The target is a ribosome hibernation promoting factor from Planctomycetota, or possibly one domain of it: MAECEGSSLNIIVSGRHLSITDAIKSYAEKKVQKLEKYFDRLIKVQVNLDVESERHRAEMIVSATKGSVLIAEVIDHNIYAAIDRATDKLERQLTRHKEKLHQKRPRRGTPSAGPPEGL

The starting design is a 70-residue minibinder: QPPEYITADEAIRIARRLVRYPPPDPAARRRLLRRFRRAIRAYRRGRFASPYELLEALVQIFFAVVDENQ

The site lies mainly on the target's β-strands, where nonpolar Ile61, Val69 and Ile71 sit beside polar Arg16, Lys44, Gln46, Asp50 and Glu59. The binder meets it chiefly with its first and third helices, and all mutations are in the binder. Every structure and effect on binding described here comes from computational modelling, not measurement.

The first variant combines P24L and E56A, and predicted binding is improved. Loop position 24 makes no lasting contact as either proline or leucine. In the third helix, alanine rests on the target's Val69 as glutamate did. These contacts do not explain the gain, and both mutations are carried forward.

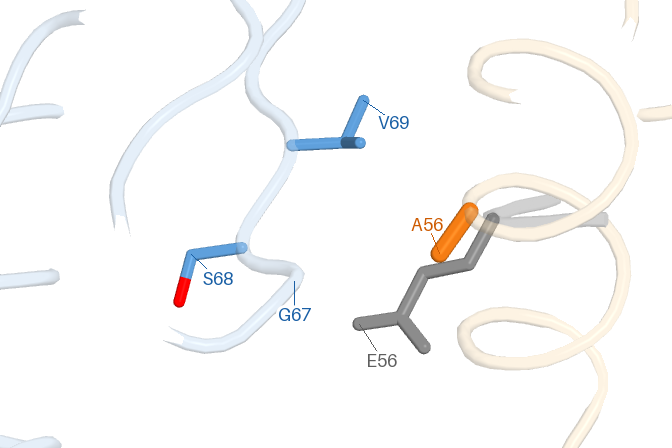
E56A beside the target's Gly67, Ser68 and Val69, with the old side chain in gray, the new one in orange and target residues in blue. Each close-up shows one of several predicted models, with close polar atoms joined by dashes; the discussion ignores those that don't recur across predictions.

With F62Y, predicted binding is essentially unchanged. Either aromatic ring lies against the target's Gln46 from the third helix, so the added hydroxyl appears tolerated. The binder shifts and its Arg20 gains salt bridges to the target's Asp50 and Glu52, without net benefit. Phe62 stays.

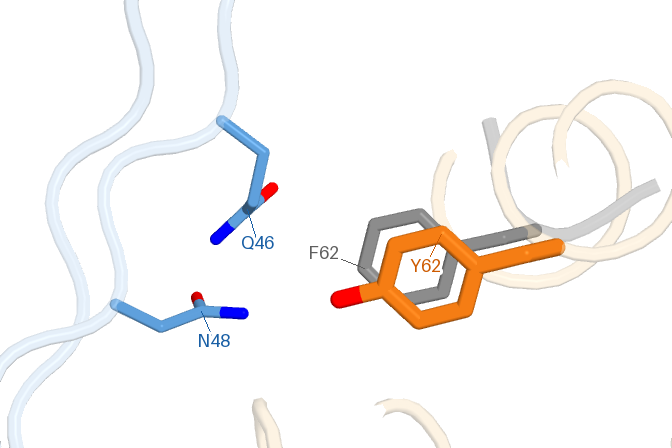
F62Y with the target's Gln46 and Asn48.

I14T together with F62M is predicted to impair binding. In the first helix, Ile14 packs against the target's Ile71, whereas the smaller, polar threonine only grazes Ile71 and Glu59. Methionine still reaches Gln46, though the binder moves. Lost nonpolar packing is a plausible cause, but the effects cannot be separated, and neither mutation is kept.

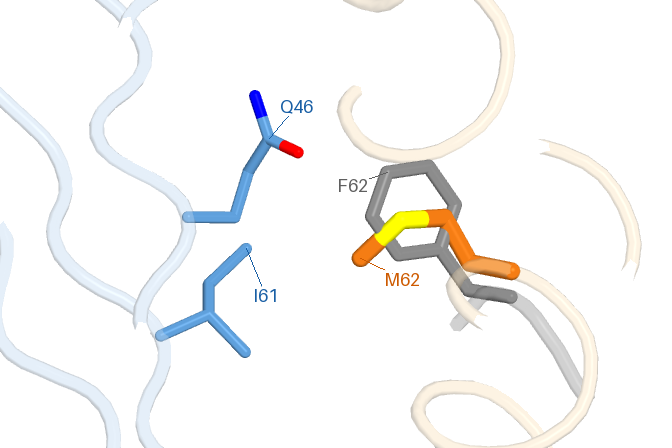
F62M with the target's Gln46 and Ile61.

F63Y is disfavored by the calculation. Phe63, in the third helix, packs among the target's Lys44, Gln46, Ile61 and Ser63. Tyrosine retains the packing on Lys44 and Gln46 and hydrogen-bonds to the backbone of Gln46 and Ile61. However, the binder shifts, its Arg17 loses a salt bridge to the target's Glu73, and its Ala56 leaves Val69. Accommodating the hydroxyl seems to cost more than the new bonds return, and Phe63 is retained.

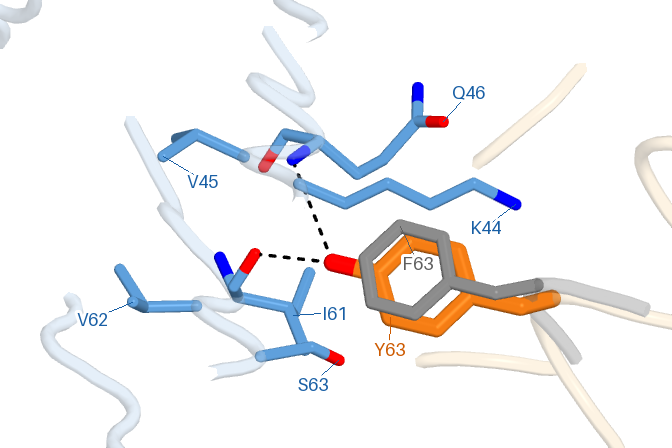
F63Y with the target's Lys44, Gln46, Ile61 and Ser63.

When Q60L is paired with F62E, predicted affinity falls sharply. Gln60 in the third helix hydrogen-bonds to the target's Ser63, which a leucine side chain cannot do, and glutamate barely reaches the Gln46 that Phe62 covered. The binder moves, and its Asp67 loses the salt bridge to the target's Lys44. Any of these losses could contribute, and the pair is discarded.

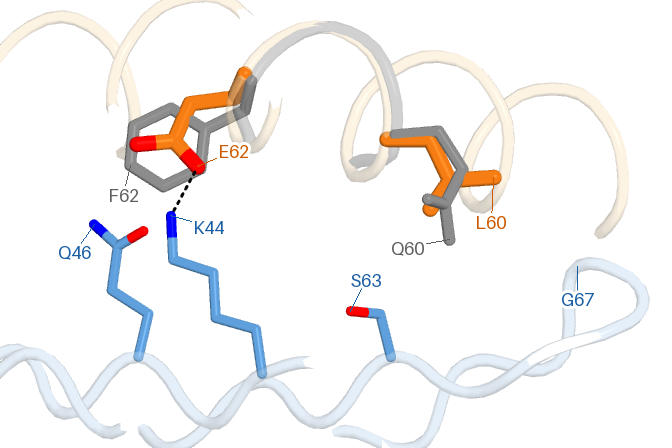
Q60L and F62E near the target's Lys44, Gln46, Ser63 and Gly67, with the old binder laid onto the new pose.

P3V with A56E is favored by the calculation, and this variant becomes the best design so far. In the N-terminal loop, Pro3 only brushes the target's Val69 and Gln93, while valine packs against Ile71. The restored Glu56 still lies on Val69. The binder's Ile14, Arg17 and Leu18 gain packing on the target's Ile61, Glu59 and Gln46, respectively, although Arg17 loses its bridge to Glu73. A closer fit of the first helix may underlie the gain.

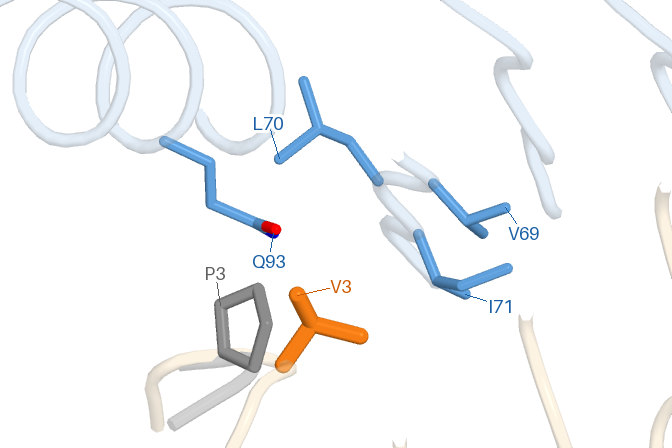
P3V with the target's Val69, Ile71 and Gln93.

Combining E56Q with F62Y reduces predicted binding, so both are dropped. Gln56 leaves the target's Val69 to pack on Gly67 and hydrogen-bond to its backbone, while Tyr62 stays on Gln46. In the shifted pose, the binder's Phe63 gains contact with Ile61, but Val3, Ile14 and Leu18 lose their newly acquired packing. Because F62Y alone was neutral in an earlier background, E56Q is the likelier cause.

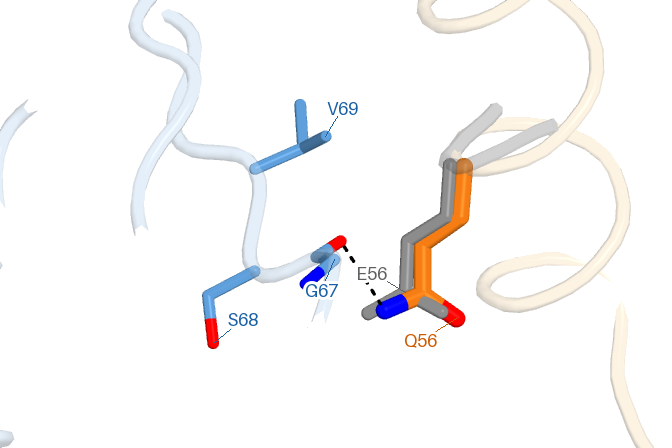
E56Q with the target's Gly67, Ser68 and Val69.

P22G is predicted to improve binding and is carried forward. This position, in the loop after the first helix, hardly touches the target: proline skims Ser14 and Gln46, and glycine only Ser14. The gains appear in its neighbors, as Tyr21 forms a backbone hydrogen bond to the target's Ser14 and Pro23 packs on the target's Ile12. Replacing rigid proline with flexible glycine probably lets the loop settle against the strand.

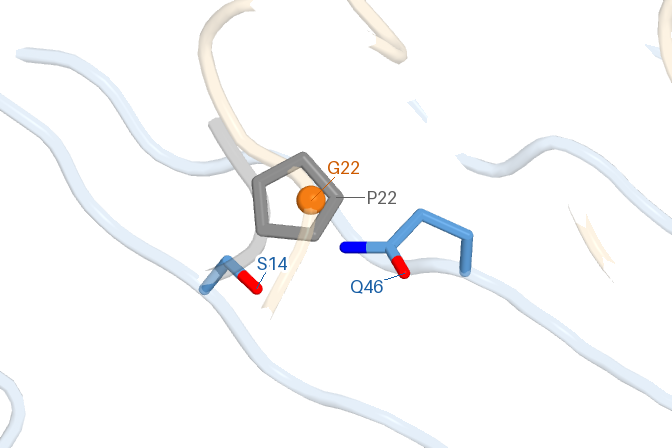
P22G with the target's Ser14 and Gln46.

With L18A, predicted affinity falls steeply. Leu18 extends from the first helix onto the target's Gln46 and Ile61, and without it the model finds no reliable placement for the binder. A methyl group is presumably too small to fill this space, and leucine stays.

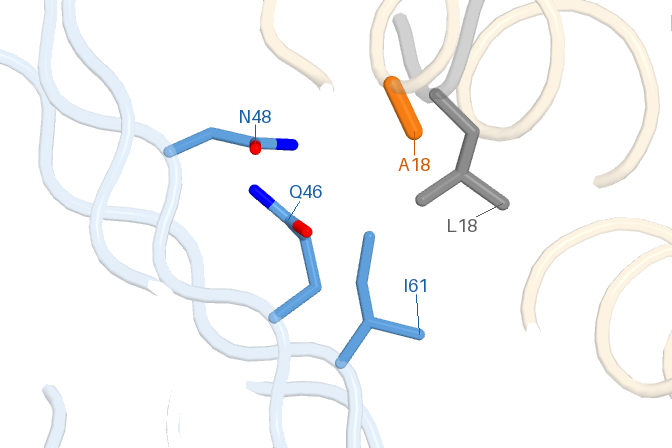
L18A near the target's Gln46, Asn48 and Ile61, with the variant laid onto the earlier design's pose.

The reversion V3P leaves predicted binding about the same, and Val3 is retained. Proline gives up the packing on the target's Ile71 and again only brushes Val69 and Gln93. That packing therefore seems dispensable, suggesting that the earlier gain from P3V and A56E owed more to the glutamate.

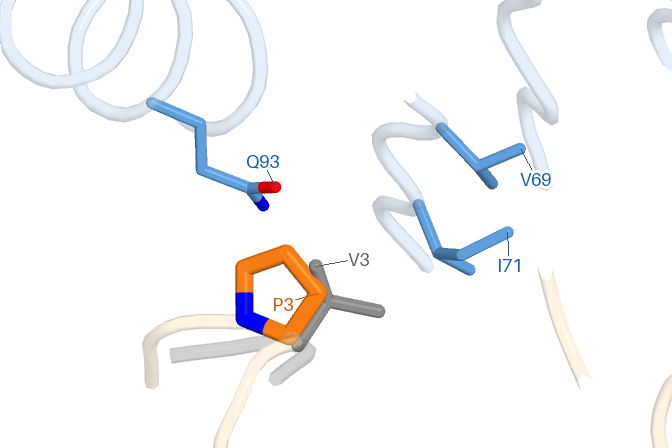
V3P with the target's Val69, Ile71 and Gln93.

L18K is strongly disfavored by the calculation and is not kept. As with alanine, no dependable complex emerges once leucine is removed from the target's Gln46 and Ile61. Lysine has ample length, but would bring a charge onto a partly nonpolar surface. Together, the two variants suggest that position 18 needs both bulk and hydrophobicity.

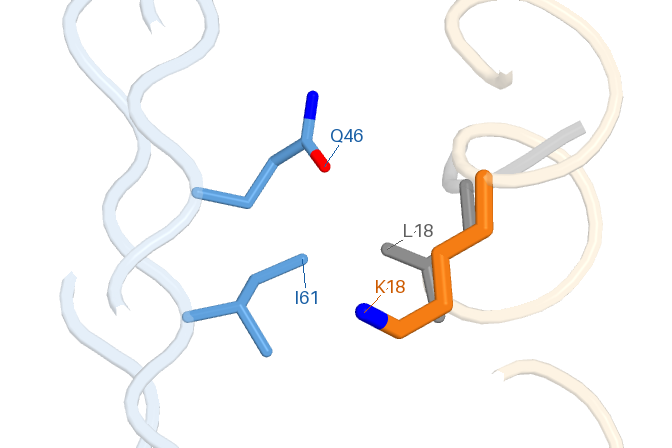
L18K with the target's Gln46 and Ile61.

F63T with V66W is predicted to impair binding severely. In the best design so far, Phe63 covers the target's Lys44, Val45, Gln46 and Ser63, while Val66, a turn further along the helix, just reaches the target's Ile12. The variant cannot be placed with confidence. Threonine may leave a cavity, tryptophan may crowd the interface, or both, and the pair is set aside.

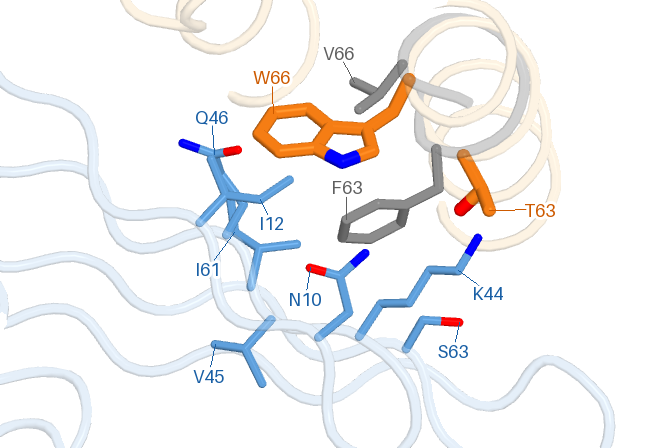
F63T and V66W near the target's Ile12, Lys44, Gln46 and Ser63, with the variant laid onto the earlier design's pose.

For E56S with V66R, predicted binding is reduced. Glu56 packs on the target's Gly67 and Val69; serine keeps the Val69 contact and hydrogen-bonds to the Gly67 backbone. Arg66 packs on the target's Ile12 and hydrogen-bonds to Asn10 and Gln46. Meanwhile, the binder's Pro23 loses Ile12, and Tyr21 loses both its packing and its hydrogen bond with Asp50. The long arginine may displace this loop, although its effect is not isolated. Neither mutation is kept.

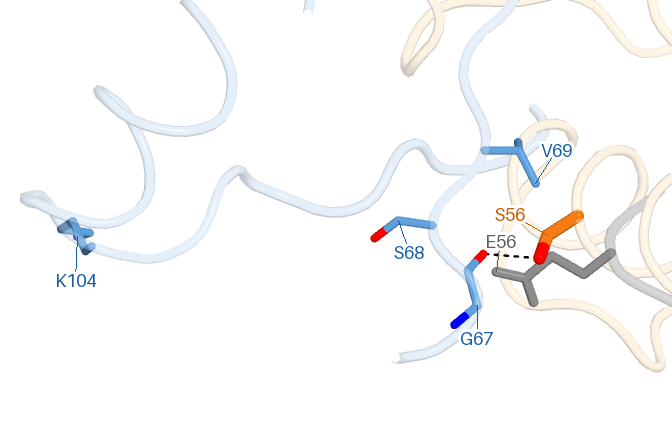
E56S with the target's Gly67, Ser68, Val69 and Lys104.

With I14V and A49R, predicted affinity rises, and both are adopted. Valine keeps the packing on the target's Ile71 but gives up isoleucine's contact with Ile61. Loop position 49 has no persistent target contact before or after. The contacts leave the gain unexplained, though a smaller nonpolar residue is evidently acceptable at position 14.

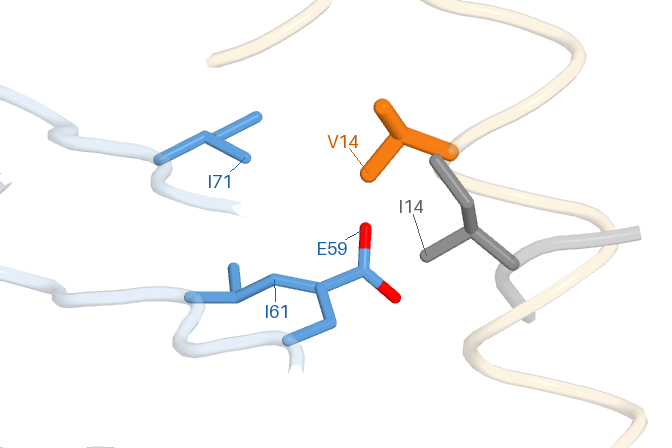
I14V with the target's Glu59, Ile61 and Ile71.

Y5E with R44S makes no appreciable difference to predicted binding. Position 5, in the N-terminal loop, and position 44, in the second helix, form no stable target contacts with either residue, which fits their tolerance of changes in charge. The best design so far stands.

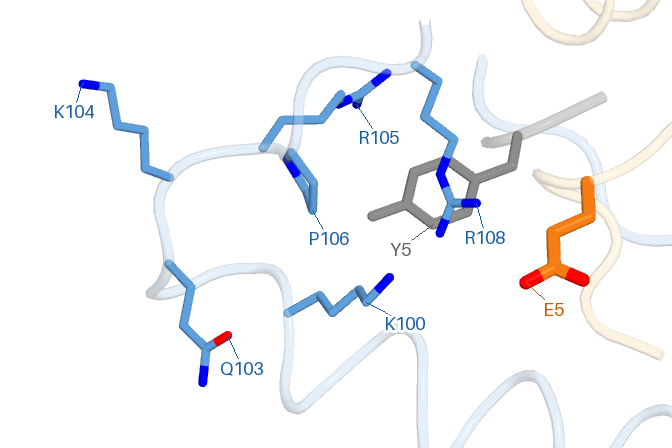
Y5E with the target's Lys100, Lys104, Arg105 and Arg108.

P2R with R20G greatly reduces predicted binding and is rejected. Pro2 has no regular target contact at this stage, whereas Arg20 packs against the target's Arg16 despite their like charges. The variant yields no trustworthy bound arrangement. Glycine removes that packing and may destabilize the end of the first helix, but a contribution from Arg2 cannot be excluded.

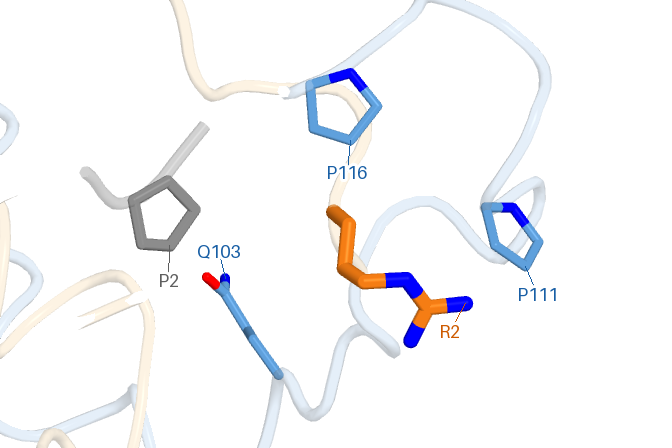
P2R near the target's Gln103, Pro111 and Pro116, with the variant laid onto the earlier design's pose.

The best design overall carries P3V, I14V, P22G, P24L and A49R. Its interface is modelled with confidence, and its predicted binding is far better than that of the start.

Its sequence is: QPVEYITADEAIRVARRLVRYGPLDPAARRRLLRRFRRAIRAYRRGRFRSPYELLEALVQIFFAVVDENQ

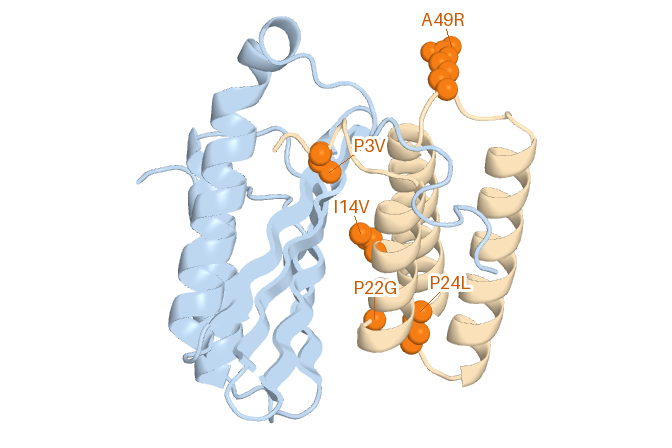
The final complex, with the target in pale blue, the binder in pale orange and side chains that differ from the start as orange spheres.

Against this target, the predictions favor nonpolar packing across the strands, bordered by polar contacts. The clearest preferences are a bulky hydrophobic residue at binder position 18, against the target's Gln46 and Ile61, and phenylalanine at position 63, beside Lys44 and Gln46. Position 62 accepts either phenylalanine or tyrosine, and position 14 suits valine or isoleucine against Ile71. The binder's Tyr52, Leu55, Glu56 and Val59 cover the target's Val69, while Arg17 and Asp67 form salt bridges with the target's Glu59 and Lys44, although of these only position 56 was varied. Glycine at 22 is favored, apparently because it lets Tyr21 and Pro23 engage the target's Ser14 and Ile12.

The calculations argue against a small or charged residue at 18 and tyrosine at 63. Less directly, since these mutations came in pairs, they discourage threonine at 14 or 63, loss of Gln60 or Arg20, glutamate at 62 and large side chains at 66. Above all, they disfavor new hydrogen bonds that come at the expense of existing packing.